The target is a VRR-NUC domain-containing protein from Micrococcales, possibly just one domain of it.

Target sequence: MSERQLQELIIDLAKRMGWLSFHDYDSRRSTPGFPDLVMVHPRQCRILWRELKSETGTTRAEQKAWISALSLVGADVDVWRPRDWVSGRIERELRGQ

Starting nanobody, numbered sequentially along the chain: QVQLVESGGGLVQAGGSLRLSCAASGFTPDDYIAHWYRQAPGKEREWVAAISSSSGATHYADSVKGRFTISRDNAKNTVYLQMNSLKPEDTAVYYCNVKAFDDDDDLLNYWGQGTQVTVSS

Computed backbone of the complex, before any changes:
Amino acid sequence: MSERQLQELIIDLAKRMGWLSFHDYDSRRSTPGFPDLVMVHPRQCRILWRELKSETGTTRAEQKAWISALSLVGADVDVWRPRDWVSGRIERELRGQ
Amino acid sequence: QVQLVESGGGLVQAGGSLRLSCAASGFTPDDYIAHWYRQAPGKEREWVAAISSSSGATHYADSVKGRFTISRDNAKNTVYLQMNSLKPEDTAVYYCNVKAFDDDDDLLNYWGQGTQVTVSS
């Protein structure tokens, strides 16, 4: 499963659950390393910041810097891979569990 | 294999103090972000505080600023939460969390089992 395929599955599921989602359409004009996905659920009062990776993809230095900074200020930031879709982890996180 | 064990919880009167500890065993990365979270009955888990192992920078949720202090002891691989001026609304199970990148740039995400804090009025 590619990173793009994973993103499409996540956005579709999140929309059905009531999440508003943002992903960068034109990363060439964005700050390097910003997380791939930002999602907001108004009724759950939650914001998720998620870096998406293929099963074997690595995290670049700019991405690690963003993830660490977001983590340090208490943002809900993490990395999602295809195995997290298959295991049901992503669905559980979207539900708040 | 990292295990995080919280301790130091208990029953305390409002206005009192407690110090929580989170001890890591097995494997401890040198560069990590540690957190405290809490979850009250019937509520979602909430973030409380964070500390960077490398810079020592700290951050707090607004609800605990000025009352709680996160710290670490490098020699003991232990993270602390000093909780002062406790209120009944601080009653919760407190969880330790550690996030770190490994040598393959994978994000490792460890959770402890939690320790109960009960603040009586």

All structures and effects on binding described here are a model's predictions, not experimental measurements.

Following the replacement of S with M at position 52, in CDR2, the binder was predicted to bind the target more weakly. The binder's S52 had rested against L72, on a target helix. Methionine might seem a natural partner for a leucine, but the model could not place this variant with confidence, so there were no new contacts to explain the loss. The starting design remained the running best.

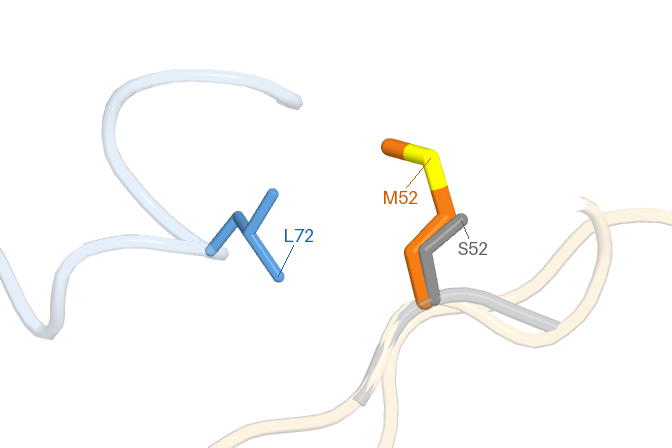
S to M at position 52 beside the target's L72, with the old side chain in gray, the new one in orange and target residues in blue. These views use one predicted model apiece and draw its polar contacts as dashes; some don't hold up in repeat predictions, and the text doesn't count them.

Consider A to Y at position 50, also in CDR2, which worsened predicted binding greatly. The binder's A50 had met the target's L72 with only a methyl group. With tyrosine there, no reliable complex emerged, probably because an aromatic ring needs more room than this spot offers.

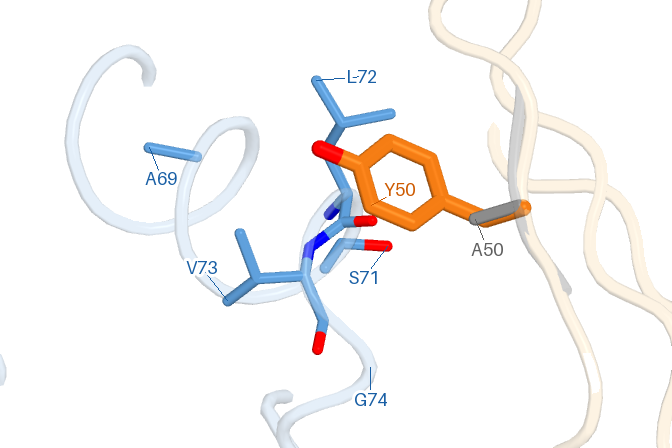
A to Y at position 50, laid onto the earlier design's pose, with the target's A69, S71, L72, V73 and G74.

F to Q at position 101, within the binder's CDR3, strongly disfavored binding in the prediction. F101 had lain against the target's T59, K64 and I67, where its ring could cover nonpolar atoms, including the hydrocarbon stretch of the lysine. The variant's placement was uncertain, and a flexible, polar glutamine was presumably a poor substitute for that broad surface.

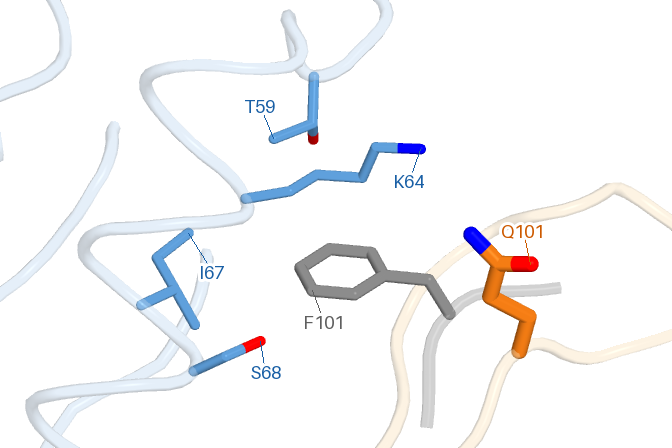
F to Q at position 101, laid onto the earlier design's pose, with the target's T59, K64, I67 and S68.

As a variant of the running best, A to F at position 50 was predicted to be a much weaker binder. The alanine's contact with the target's L72 again gave way to an unsettled complex. Phenylalanine is tyrosine without the hydroxyl, so the two results together pointed to the bulk of the ring as the likely problem.

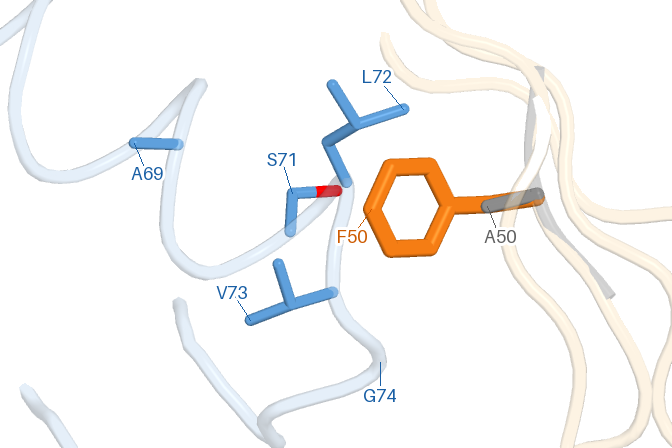
A to F at position 50, laid onto the earlier design's pose, with the target's A69, S71, L72, V73 and G74.

The predicted effect of I to L at position 33, in CDR1, was severely detrimental. The binder's I33 had sat against the target's S71 and L72, and with leucine no dependable binding arrangement was found. The two side chains are isomers, but isoleucine branches right next to the backbone and leucine one carbon farther out. Shape therefore seemed to matter here, beyond simple hydrophobicity.

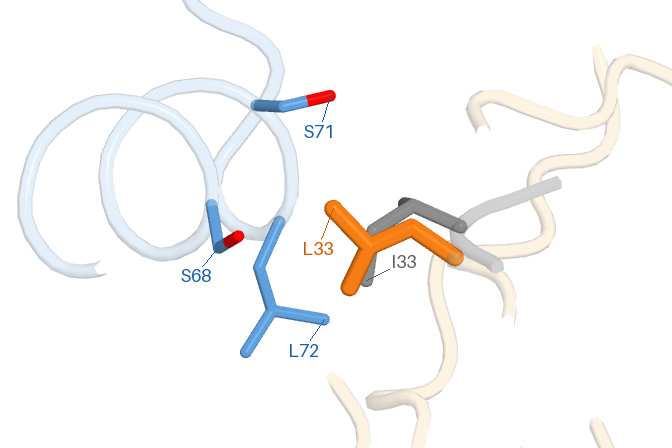
I to L at position 33, with the target's S68, S71 and L72.

After H to Y at position 35, at the end of CDR1, the binder was expected to bind far more weakly. H35 had both pressed against the target's S71 and formed a hydrogen bond with it. The tyrosine variant could not be docked convincingly. Tyrosine can form hydrogen bonds too, but its hydroxyl sits farther from the backbone than histidine's nitrogens and may have overshot the serine.

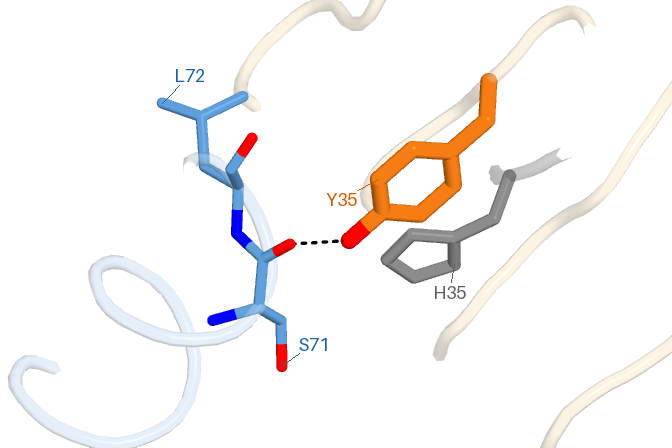
H to Y at position 35, with the target's S71 and L72.

Consider I to L at position 33 together with K to E at 99 and L to W at 107, which worsened predicted binding. Besides I33's helix contacts, the binder's K99 had grazed the target's S71 and V77, while L107 had lain along D78 and V79 in a target strand. The new complex was too uncertain to interpret. A reversed charge near D78 or an oversized tryptophan could have hurt, but neither CDR3 replacement was tested alone, and the leucine at 33 had already done poorly by itself.

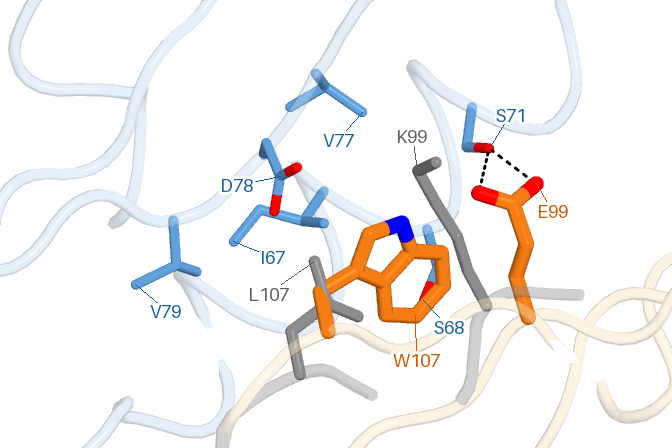
L to W at position 107 and K to E at position 99, with the target's I67, S68, S71, V77, D78 and V79.

D to N at position 105, within CDR3, disfavored binding in the model. The binder's D105 had formed a backbone hydrogen bond to the target's T59, and had also lain against K64 and made a salt bridge with it. Neutral asparagine kept only the backbone bond. The binder's D31 picked up a salt bridge to K64, while its F101 lost contact with T59. In this setting, the new charge pair apparently did not repay what was lost.

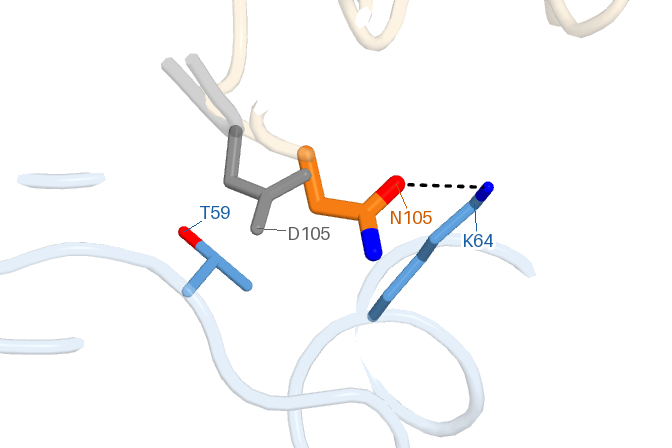
D to N at position 105, with the target's T59 and K64.

As a variant of the running best, D to Y at position 105 was a far weaker binder by prediction, and the model could not settle on how it sat. Like asparagine, tyrosine gave up the charge that paired with the target's K64. The larger loss suggested an added cost of bulk where the binder's backbone approached the target's T59.

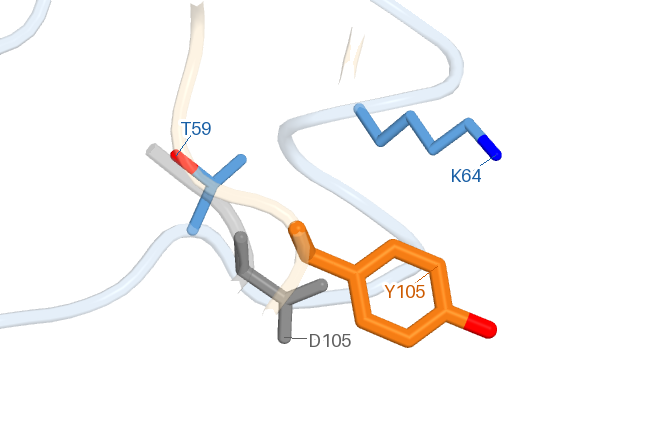
D to Y at position 105, with the target's T59 and K64.

The computed effect of F to D at position 101 was strongly detrimental. An aspartate could in principle pair with the target's K64, but no trustworthy complex formed. As with glutamine, the likely cost was the loss of the ring that had covered the target's T59, K64 and I67.

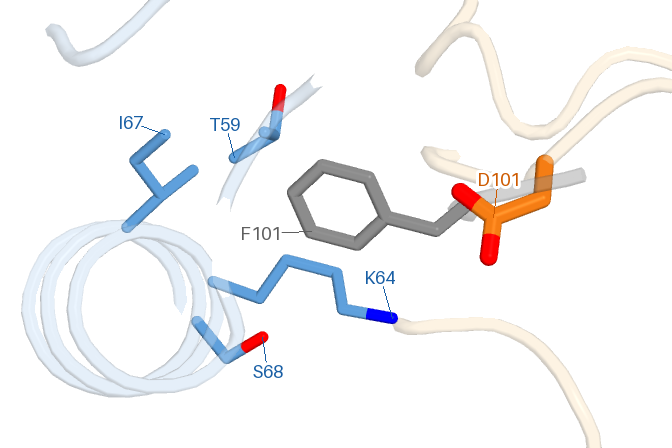
F to D at position 101, laid onto the earlier design's pose, with the target's T59, K64, I67 and S68.

Following H to W at position 35, F to N at 101 and D to L at 105, the binder was predicted to bind much more weakly. These replacements removed the histidine bonded to the target's S71, the ring against its I67 and the charge paired with its K64. The variant had no well-defined placement, and with all three changed at once, the blame could not be divided.

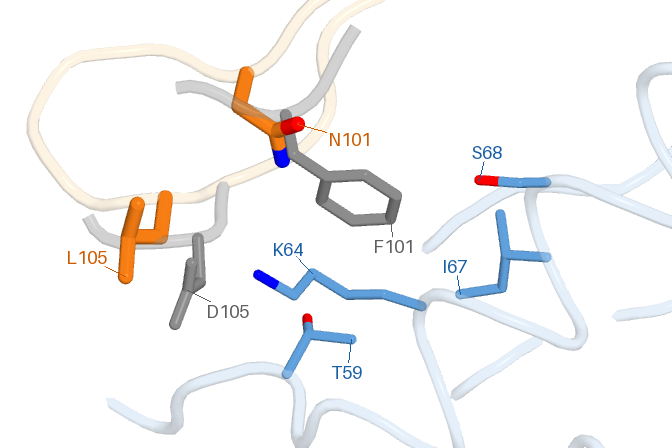
F to N at position 101 and D to L at position 105, laid onto the earlier design's pose, with the target's T59, K64, I67 and S68.

Consider H to N at position 35, which worsened modelled binding. The shorter asparagine only brushed the target's S71 and lost the hydrogen bond, although the binder's I33 gained contact with the target's S68. With both a longer and a shorter polar side chain doing worse, histidine appeared to have a well-matched reach. The starting design was still the running best.

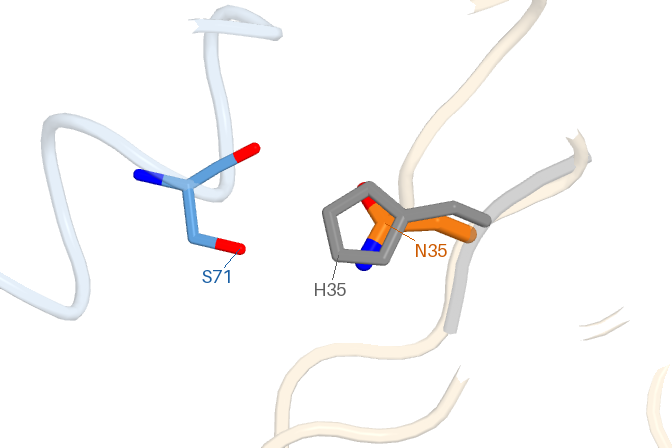
H to N at position 35, with the target's S71.

S to R at position 52, within CDR2, favored binding in the prediction. Where serine had rested against the target's L72, arginine made only glancing contact with S68 and L72, and the binder's I33 gained contact with S68. Those small changes did not clearly explain the improvement. Given the earlier methionine result, arginine's charged tip may have suited this spot better than a long, wholly nonpolar side chain. This variant became the running best.

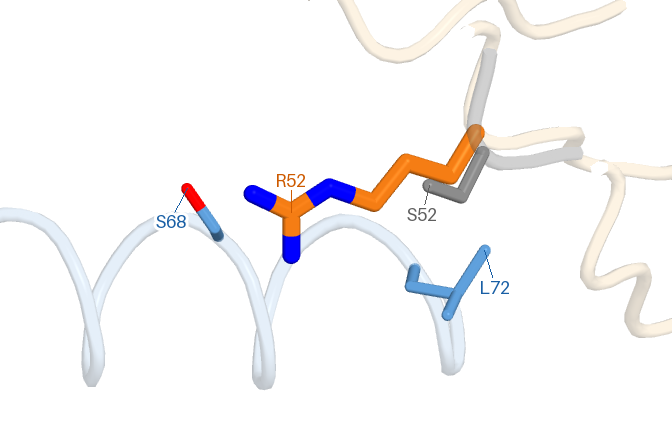
S to R at position 52, with the target's S68 and L72.

As a variant of the running best, D to S at position 104 was expected to bind about equally well. The binder's D104, in CDR3, had only skimmed the target's T58, and serine made no lasting contact. The side chain seemed to contribute little, and the replacement was not carried forward.

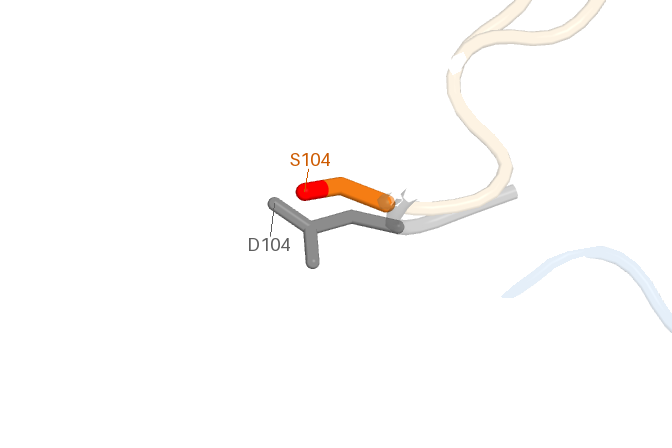
D to S at position 104, with no target residue near enough to be drawn.

The combined effect of I to V at position 33, D to G at 105 and N to S at 109 on predicted binding was favorable. The binder's V33, branched next to the backbone like isoleucine, kept contact with the target's S68 and S71 but not L72. G105 kept the backbone hydrogen bond to the target's T59 while giving up K64. S109, in CDR3, lost the asparagine's hydrogen bond to the target's D78.

Elsewhere, the binder's F101 and L107 eased away from T59 and V79 respectively. In exchange, its D104 gained a backbone hydrogen bond to the target's R81, and its D106, already paired with R81, added a salt bridge to R83. Glycine's flexibility may have let the loop settle toward these arginines, though no single replacement could be credited. All three entered the running best.

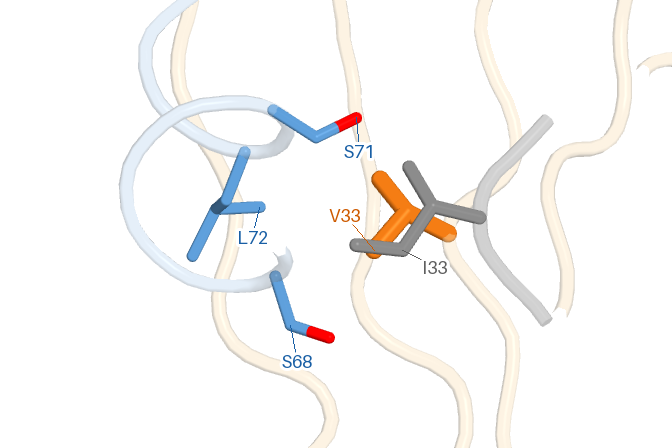
I to V at position 33, with the target's S68, S71 and L72.

Following F to L at position 101, G to I at 105 and L to V at 107, the binder shifted on the target and was predicted to bind far more weakly. Its L101 met the target's S68 instead of K64 and I67, and the backbone bond at 105 moved from T59 to K64. V107 lay against the target's T59, K64, I67 and V79, where leucine had made only light contacts, and the binder's K99 engaged V77 and D78. However, the D104 bond to R81 and the D106 salt bridge to R83 disappeared. The new contacts apparently could not make up for the original seating of CDR3.

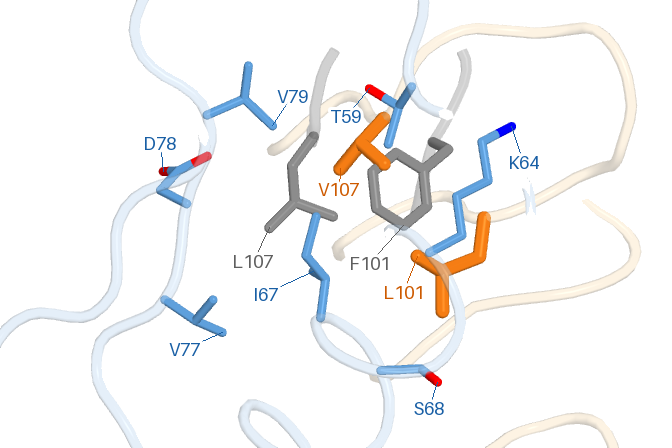
L to V at position 107 and F to L at position 101, with the target's T59, K64, I67, S68, V77, D78 and V79.

Consider A to G at position 50, which improved predicted binding. Without the methyl group, this position hardly met the target's L72, while the binder's V33 came into contact with that leucine. Together with the two aromatic replacements, this suggested that L72 needed room here, and that making room let a neighbor fit better. The glycine joined the running best.

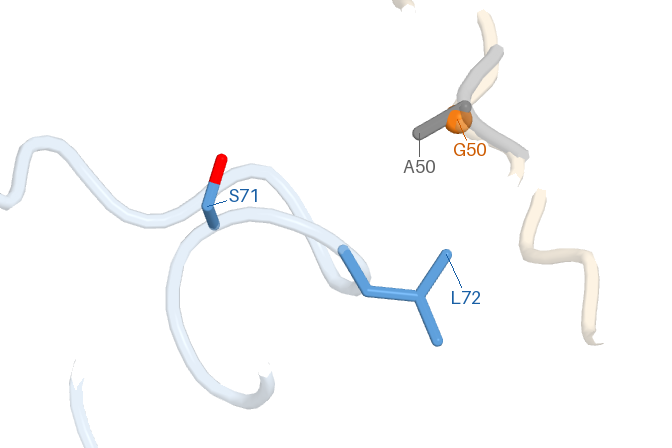
A to G at position 50, with the target's S71 and L72.

H to I at position 59, within CDR2, disfavored binding in the model. Isoleucine lay against the target's L72 and V73, just as histidine had, but its neighbors changed. The binder's H35 traded its hydrogen bond and contact with S71 for contact with L72 and a bond to that residue's backbone, and the framework residue W47 lost V73. The branched side chain may have nudged the target helix out of its best fit, and it was not kept.

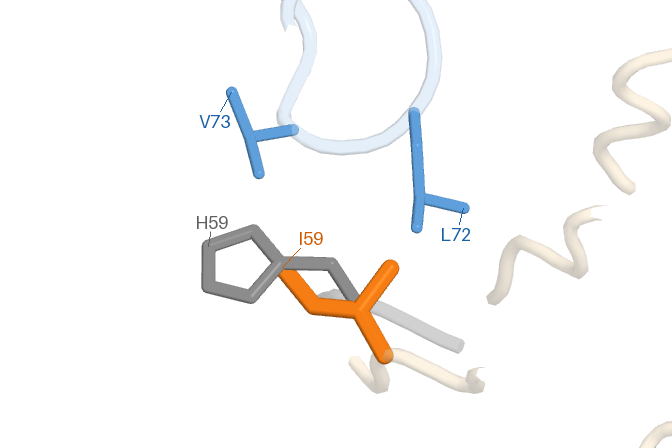
H to I at position 59, with the target's L72 and V73.

The overall best design carried I to V at position 33, A to G at 50, S to R at 52, D to G at 105 and N to S at 109. It was predicted to bind far better than the start, with a confidently modelled interface.

Final sequence: QVQLVESGGGLVQAGGSLRLSCAASGFTPDDYVAHWYRQAPGKEREWVAGIRSSSGATHYADSVKGRFTISRDNAKNTVYLQMNSLKPEDTAVYYCNVKAFDDDGDLLSYWGQGTQVTVSS

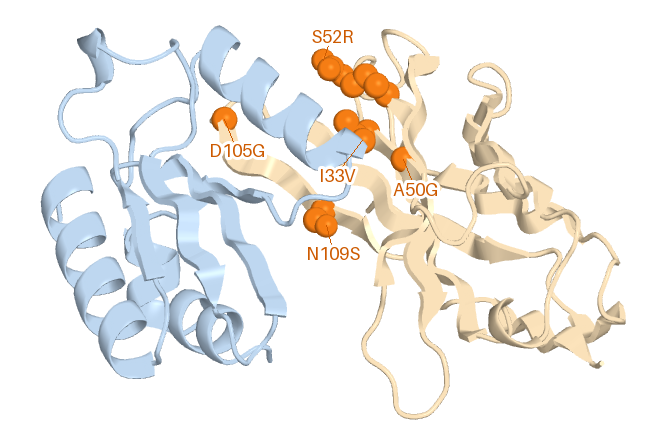
The whole final complex, with the target in pale blue, the binder in pale orange and the side chains that differ from the start as orange spheres.

Against this target, the predictions favor a close fit around the helix bearing S68, S71, L72 and V73. On the binder, that means valine or isoleucine at 33, histidine at 35 to hydrogen bond with S71, and glycine at 50 to leave room for L72. They also favor arginine at 52, which ended up against S68, and histidine at 59 over L72 and V73, alongside W47 covering V73 and G74.

In CDR3, they favor phenylalanine at 101 against the target's K64 and I67, backbone hydrogen bonds from 104 to R81 and from 105 to T59, and an acidic side chain at 106 for R81 and R83. Position 105 did well as glycine in combination with other replacements, so its salt bridge to K64 appeared dispensable. The choices to avoid, by these predictions, are rings at 50, leucine at 33, methionine at 52, isoleucine at 59, longer or shorter substitutes at 35, polar side chains at 101, and asparagine or bulky residues at 105.